User: The target is the S1 motif domain of polyribonucleotide nucleotidyltransferase from Bordetella petrii: GQVYDGSVLRLLDFGAIVQVLPGRDGLLHISEIANYRIANINDVLKVGQQVRVKVIEADDKGRLRLSVK

The starting binder is an antibody Fv with these heavy and light chains: VH: EVQLVESGGGLVQPGGSLRLSCAASGFTFDDDHYHWVRQAPGKGLEWVGAIYAPDGYENYADSVKGRFTISADTSKNTAYLQMNSLRAEDTAVYYCARDDEDSWYQGFDYWGQGTLVTVSS VL: DIQMTQSPSSLSASVGDRVTITCRASQVVRKFLAWYQQKPGKAPKLLIYAASSLQSGVPSRFSGSGSGTDFTLTISSLQPEDFATYYCQQNLRLPYTFGQGTKVEIK

The predicted pose of the binder on its target:
Amino acid sequence: GQVYDGSVLRLLDFGAIVQVLPGRDGLLHISEIANYRIANINDVLKVGQQVRVKVIEADDKGRLRLSVK
Amino acid sequence: EVQLVESGGGLVQPGGSLRLSCAASGFTFDDDHYHWVRQAPGKGLEWVGAIYAPDGYENYADSVKGRFTISADTSKNTAYLQMNSLRAEDTAVYYCARDDEDSWYQGFDYWGQGTLVTVSS
Amino acid sequence: DIQMTQSPSSLSASVGDRVTITCRASQVVRKFLAWYQQKPGKAPKLLIYAASSLQSGVPSRFSGSGSGTDFTLTISSLQPEDFATYYCQQNLRLPYTFGQGTKVEIK
Repeated sequence: GQVYDGSVLRLLDFGAIVQVLPGRDGLLHISEIANYRIANINDVLKVGQQVRVKVIEADDKGRLRLSVK
Repeated sequence: EVQLVESGGGLVQPGGSLRLSCAASGFTFDDDHYHWVRQAPGKGLEWVGAIYAPDGYENYADSVKGRFTISADTSKNTAYLQMNSLRAEDTAVYYCARDDEDSWYQGFDYWGQGTLVTVSS
Repeated sequence: DIQMTQSPSSLSASVGDRVTITCRASQVVRKFLAWYQQKPGKAPKLLIYAASSLQSGVPSRFSGSGSGTDFTLTISSLQPEDFATYYCQQNLRLPYTFGQGTKVEIK
């Protein structure tokens, strides 16, 4: 549930990998970016962009799920 | 153990259509992030598009946008490439590929054998 | 789109030689650079990911280096089975793009 200022590391077709702390990355799924369907992640995010994200859960392998909402 | 098998290639006239399949085994297809990559005879590799099936997010290279559609049937562990309005420059071996979903830094570590599509009069 | 340019387009070398192939990205790709080997009639095989990480099952004579825009694949002692075409690929952002390939021929 914590909020971080993260940095976009990589853009996938379904979301972005965002570094929230050194050595800690999470997935910002494309559905968690806006309240409308985004056709292309490149139109809304850029590599290196700073984004404020909230950790909404961790998966079975401890990988973080993120949201800007 | 882990396999991707493409099928559906063949000879088709310009303007025609063809549907390719990529059958996956040894994976949970529910995490389905599949890519299509093509290689024209004697040429290099070109990424065609991808699907993330749980949410239906599809992405396409500009060269195929509007003509190709990627879909998936999770119950059959199969991804599809519907190719419409085919052109001679679409002639290629078509591969499906997958990266390891457990590593966001990996390349394509799983590839099918490819299926040849020839677009010729 | 990020263009990937490989050099050389082809080379011939003897068994035991050190072989170096380079790849240049038109924009910074950080470490999101992979190398593939492709033998005739076969699908590509992943060799290196994240610029320098060796894929499981790949012989240690293969190594990758570089970051940013300039990358190198090295085969420290060329073997007969290394006859193939090699491709770099950026997977930083869509569309993922490949270099034009480098064909390695054994003398």

Where does it sit?

Expert: It covers several target strands and neighbouring loops. Heavy Trp104 in CDR-H3 lies against target Ile17, Asp25, Gly26, Leu27 and Arg63. CDR-L3 follows target Arg10 to Asp13, while CDR-H1 and CDR-H2 meet the target's Asp13 and Phe14 loop. Numbering is sequential along each chain. All structures and binding effects here are computed, with none measured.

User: Assume heavy p.Asp55Gln is introduced. Is binding predicted to drop?

Expert: Heavy Asp55 in CDR-H2 touches target His29 and hydrogen-bonds to it. Binding is predicted to stay level. Glutamine keeps the contact without the bond, suggesting that the bond adds little. The starting design remains the template, the best so far, on which each mutant is built.

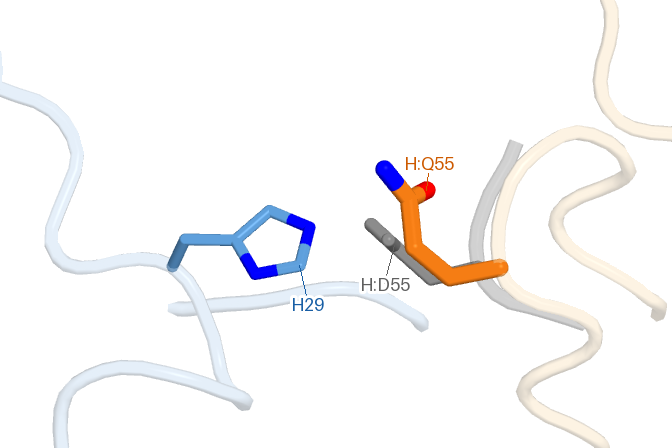
Heavy p.Asp55Gln beside target His29, with the old side chain gray, the new one orange and the target blue. Dashes in these pictures mark polar contacts in a single prediction; some don't hold up in repeat predictions, and the text doesn't count them.

User: How does heavy p.Tyr105Trp affect recognition of the target?

Expert: Heavy Tyr105 in CDR-H3 hydrogen-bonds to target Asp25. Predicted recognition suffers, so tyrosine stays. The mutant cannot be placed reliably, leaving the cause uncertain, though tryptophan is bulkier and lacks tyrosine's hydroxyl.

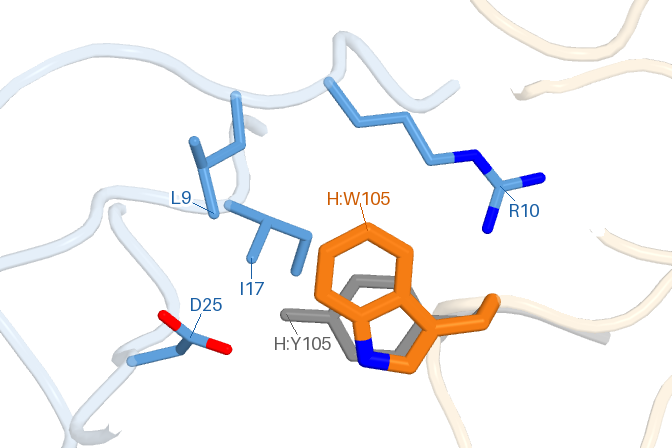
Heavy p.Tyr105Trp with target Leu9, Arg10, Ile17 and Asp25.

User: Would light p.Asn91Tyr together with light p.Leu92Val make binding worse or better?

Expert: In CDR-L3, light Asn91 rests against target Arg10 and light Leu92 against target Val47, while their backbones hydrogen-bond to target Arg10 and Leu11 respectively. Predicted binding is better, and this mutant becomes the template.

Those contacts all persist. Light Arg30 gains contact with target Leu9 but loses its bond to the target Val8 backbone, and heavy Asn59 loses its bond to the target Asp13 backbone. An aromatic ring may suit arginine's flat charged group, and valine favors an extended backbone, but neither substitution can be credited alone.

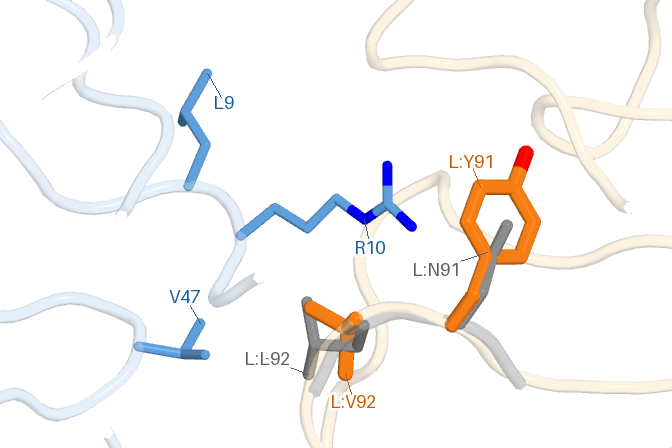
Light p.Asn91Tyr and p.Leu92Val with target Leu9, Arg10 and Val47.

User: Predict the consequence of heavy p.Asp55Gln for target engagement on this template.

Expert: Heavy Asp55 still touches and hydrogen-bonds to target His29. No change in engagement is expected, so aspartate stays. Glutamine only grazes target His29 and Arg37, and heavy Asn59 loses contact with target Asp13. Again the His29 bond seems dispensable.

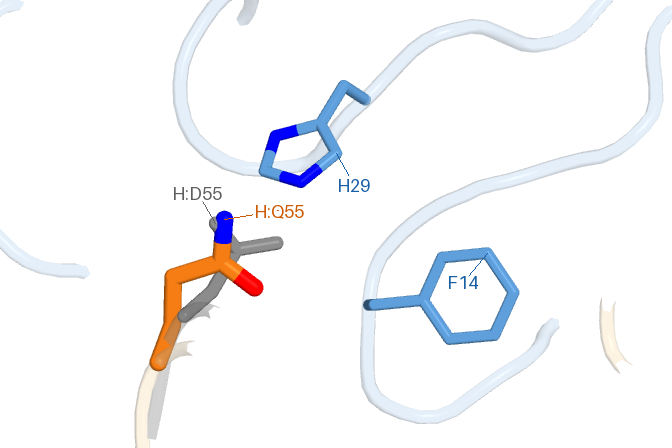
Heavy p.Asp55Gln with target Phe14 and His29.

User: Suppose light p.Phe32Trp is made. Does predicted binding fall?

Expert: Light Phe32 in CDR-L1 lies against target Leu9 and Arg10. Binding is predicted to fall, and the template keeps phenylalanine. Tryptophan retains both contacts and even adds a hydrogen bond to the target Leu9 backbone, so the contacts don't explain the loss.

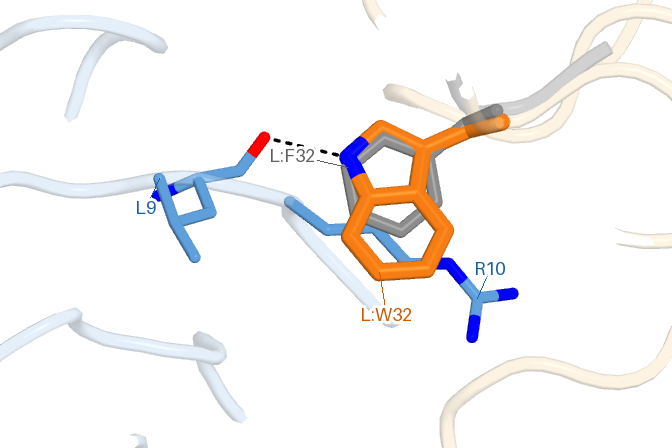
Light p.Phe32Trp with target Leu9 and Arg10.

User: Help me understand what light p.Arg30Ser does to recognition.

Expert: Light Arg30, also in CDR-L1, leans on target Leu9. Modelled recognition looks essentially the same, and the template stands. Serine makes no lasting target contact, which suggests that the long arginine contributes little overall.

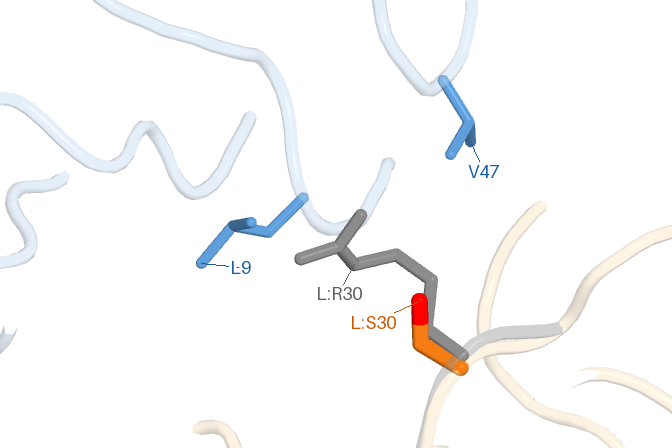
Light p.Arg30Ser with target Leu9 and Val47.

User: Hypothetically, is binding worse or better with heavy p.Tyr57Arg?

Expert: Heavy Tyr57 in CDR-H2 sits against target Ile30 and Arg37. Binding is predicted to be better, so arginine joins the template.

It now lies against target Asp13 and Phe14, and heavy Asn59 trades simple contact with Asp13 for a hydrogen bond. The bonds from heavy Asp55 to target His29 and from the heavy Gly56 backbone to target Arg37 disappear. A positive charge near the acidic Asp13, along with the new bond, may outweigh those losses.

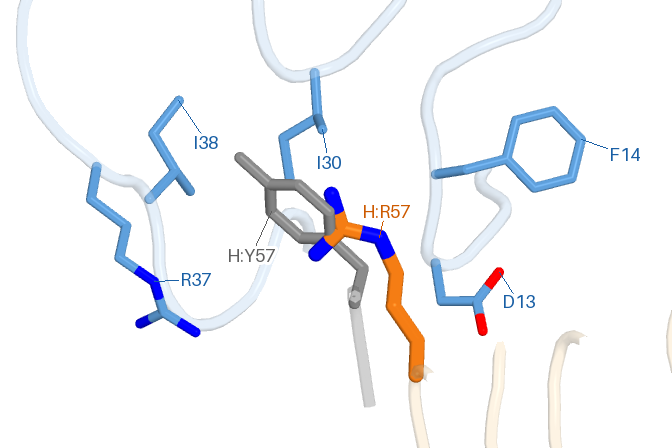
Heavy p.Tyr57Arg with target Asp13, Phe14, Ile30, Arg37 and Ile38.

User: What happens to engagement with heavy p.Tyr52Asp plus heavy p.Arg57Lys?

Expert: Both CDR-H2 residues touch target Phe14, and heavy Arg57 also meets target Asp13. Predicted engagement is far weaker, and neither substitution is kept.

Heavy Asp52 still touches Phe14, while heavy Lys57 bonds to the target Ala39 backbone instead. Heavy Asp99 gains a salt bridge to target Arg10, heavy Glu101 reaches target Phe14, and light Arg30 leaves target Val47. Replacing a ring with an acid near the Asp13 loop may be costly, as may losing arginine there, but the effects cannot be separated.

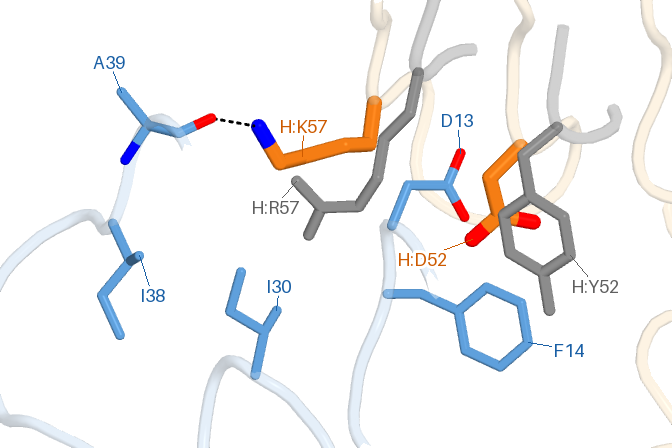
Heavy p.Tyr52Asp and p.Arg57Lys with target Asp13, Phe14, Ile30, Ile38 and Ala39.

User: Assume light p.Phe32Lys and light p.Arg93Gln come together. Is binding expected to drop?

Expert: Light Phe32 covers target Leu9 and Arg10, and light Arg93 in CDR-L3 touches target Leu11. A large drop is predicted, so the template is unchanged. No dependable structure emerges. Lysine might be repelled by target Arg10, but this pair alone cannot assign the blame.

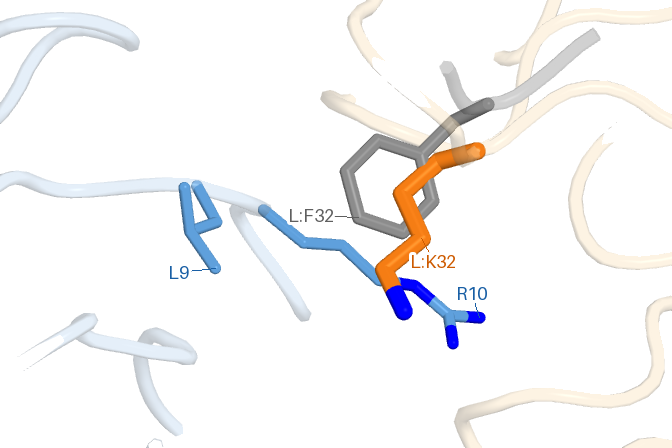
Light p.Phe32Lys with target Leu9 and Arg10.

User: I wonder how light p.Tyr91Pro affects recognition.

Expert: Light Tyr91 holds target Arg10 through close contact and a backbone hydrogen bond. Predicted recognition suffers greatly, and tyrosine stays. The complex is too uncertain for its contacts to be read. Proline removes the aromatic ring and restricts the backbone, which may distort CDR-L3.

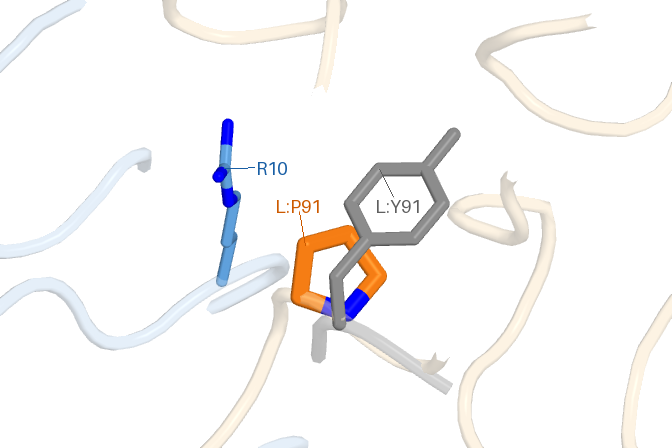
Light p.Tyr91Pro with target Arg10.

User: Would light p.Arg30Asn make this a worse binder or a better one?

Expert: In the template, light Arg30 touches target Leu9 and Val47. The prediction is a better binder, and asparagine is carried forward. It hydrogen-bonds to the target Leu9 backbone, while heavy Arg57 loses contact with target Phe14. A compact amide may fit this strand's backbone better than flexible arginine does, whereas serine may be too short to reach.

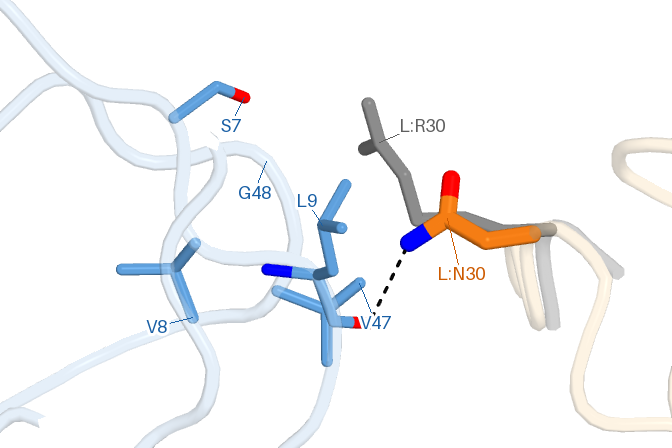
Light p.Arg30Asn with target Ser7, Val8, Leu9, Val47 and Gly48.

User: Predict engagement with light p.Arg93Gln alone.

Expert: Light Arg93 rests on target Leu11. No real change is expected, so arginine stays. Glutamine only brushes target Leu11 and Val47, implying that this side chain matters little. That points to light p.Phe32Lys as the likelier cause of the earlier pair's loss, although the template has since changed.

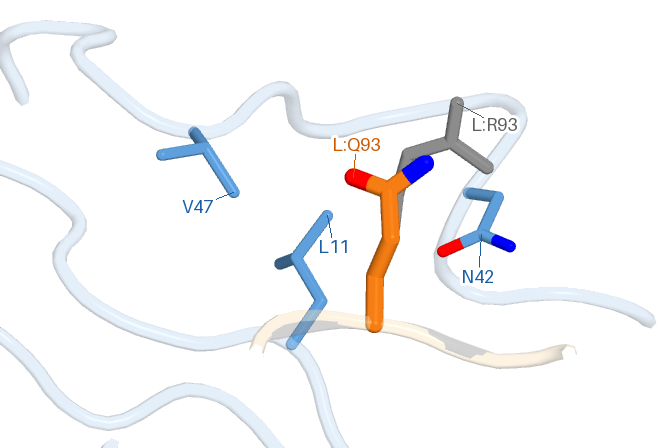
Light p.Arg93Gln with target Leu11, Asn42 and Val47.

User: If heavy p.Glu101Tyr is introduced, is binding predicted to drop?

Expert: Heavy Glu101 in CDR-H3 has no consistent partner on the target. Predicted binding holds level, and the template stands. Tyrosine reaches target Phe14, but this extra contact brings no evident benefit.

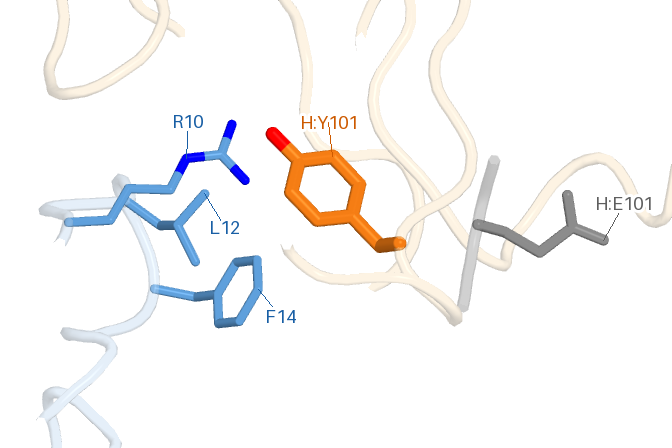
Heavy p.Glu101Tyr with target Arg10, Leu12 and Phe14.

User: What is the effect of light p.Leu94Gln on recognition?

Expert: Light Leu94 in CDR-L3 touches target Asp13, and its backbone hydrogen-bonds to target Asn42. Computed recognition is about the same, so leucine stays. Glutamine keeps the backbone bond but not the Asp13 contact. Heavy Asn59 loses its bond to target Asp13, while heavy Arg57 gains one to the target Ile38 backbone, perhaps compensating.

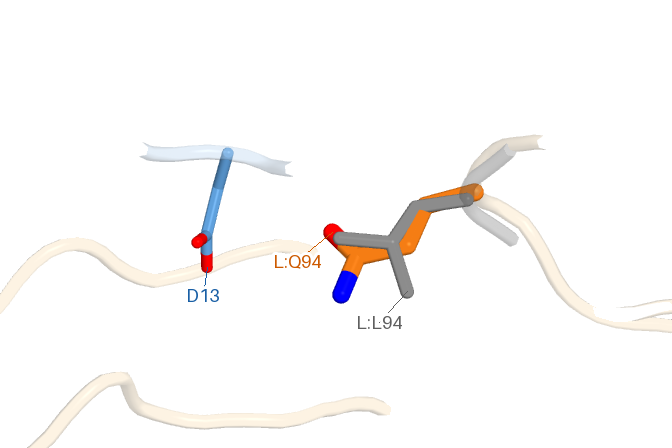
Light p.Leu94Gln with target Asp13.

User: Hypothetically, would heavy p.Asp102Gly bind worse or better?

Expert: Heavy Asp102 in CDR-H3 forms a salt bridge with target Lys61, and its backbone bonds to target Arg63. Predicted binding is neither better nor worse, and aspartate stays. Glycine keeps only the backbone bond, while heavy Glu101 gains a salt bridge to target Arg10. The lost bridge may be minor, or the new one may offset it.

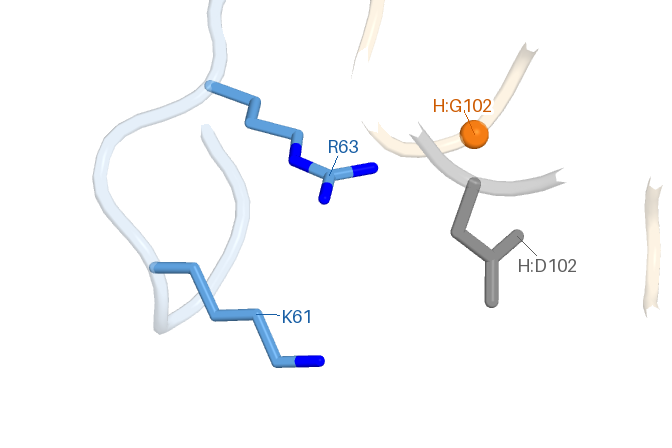
Heavy p.Asp102Gly with target Lys61 and Arg63.

User: What consequence does heavy p.Tyr52His have for engagement?

Expert: Heavy Tyr52 lies against target Phe14. Predicted engagement is essentially unchanged, and the template keeps tyrosine. Histidine makes the same contact, so a smaller aromatic ring appears sufficient.

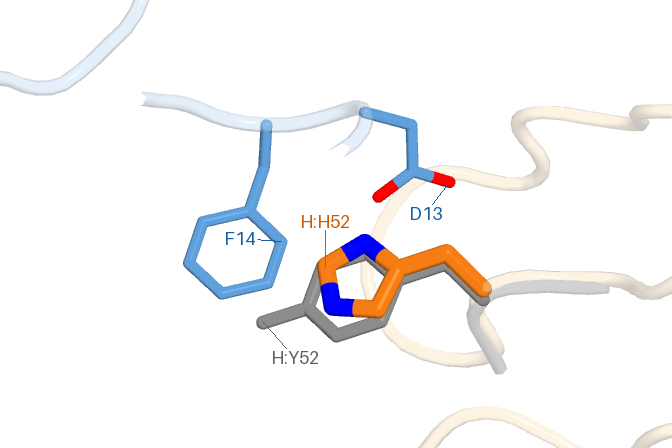
Heavy p.Tyr52His with target Asp13 and Phe14.

User: Assume light p.Leu94Tyr is made. Does predicted binding drop?

Expert: Light Leu94 contacts target Asp13 and bonds through its backbone to target Asn42. Binding is predicted to stay level, so leucine remains. Tyrosine preserves both interactions, though heavy Asn59 loses its bond to target Asp13. As with glutamine, the side chain's identity seems to matter little.

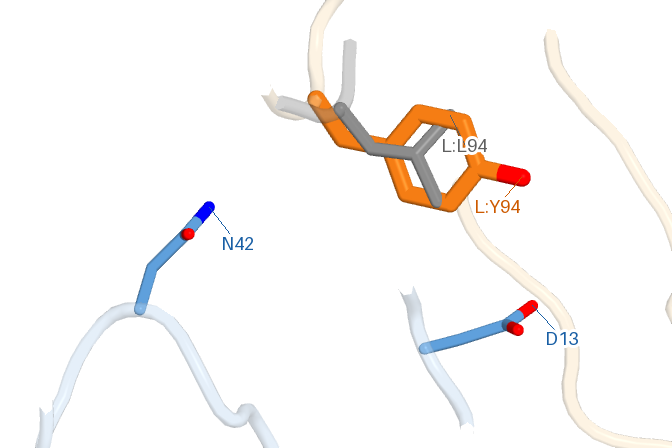
Light p.Leu94Tyr with target Asp13 and Asn42.

User: Which design is best overall?

Expert: It carries heavy p.Tyr57Arg with light p.Arg30Asn, p.Asn91Tyr and p.Leu92Val: VH: EVQLVESGGGLVQPGGSLRLSCAASGFTFDDDHYHWVRQAPGKGLEWVGAIYAPDGRENYADSVKGRFTISADTSKNTAYLQMNSLRAEDTAVYYCARDDEDSWYQGFDYWGQGTLVTVSS VL: DIQMTQSPSSLSASVGDRVTITCRASQVVNKFLAWYQQKPGKAPKLLIYAASSLQSGVPSRFSGSGSGTDFTLTISSLQPEDFATYYCQQYVRLPYTFGQGTKVEIK

It is predicted to bind far better than the start, and its interface is modelled with confidence.

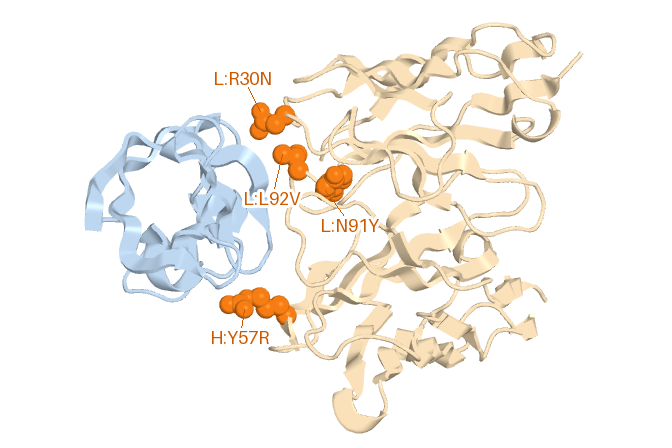
The whole final complex, with the target pale blue, the binder pale orange and side chains that differ from the start as orange spheres.

User: What does this target want from a binder?

Expert: Along target Leu9 to Leu11, the predictions favor aromatic contacts and bonds involving the backbone. Light Phe32 and Tyr91 lie against target Arg10, which also hydrogen-bonds to light Tyr96. Light Asn30 offers an amide to the target Leu9 backbone, and light Val92 pairs backbones with target Leu11. The gain from light Tyr91 and Val92 is established only for the pair.

On the heavy chain, they favor Tyr105 bonding to target Asp25, a ring at position 52 against target Phe14, and Arg57 joining His33 and Asn59 at target Asp13, despite the like charge of nearby target Arg37. Heavy Trp104 spans the target strands, though no mutant tests it.

The predictions disfavor tryptophan at heavy 105 or light 32, proline at light 91, probably lysine at light 32, and heavy Asp52 combined with Lys57. Heavy 55, 101 and 102 and light 93 and 94 tolerate the individual substitutions tried, with no predicted gain.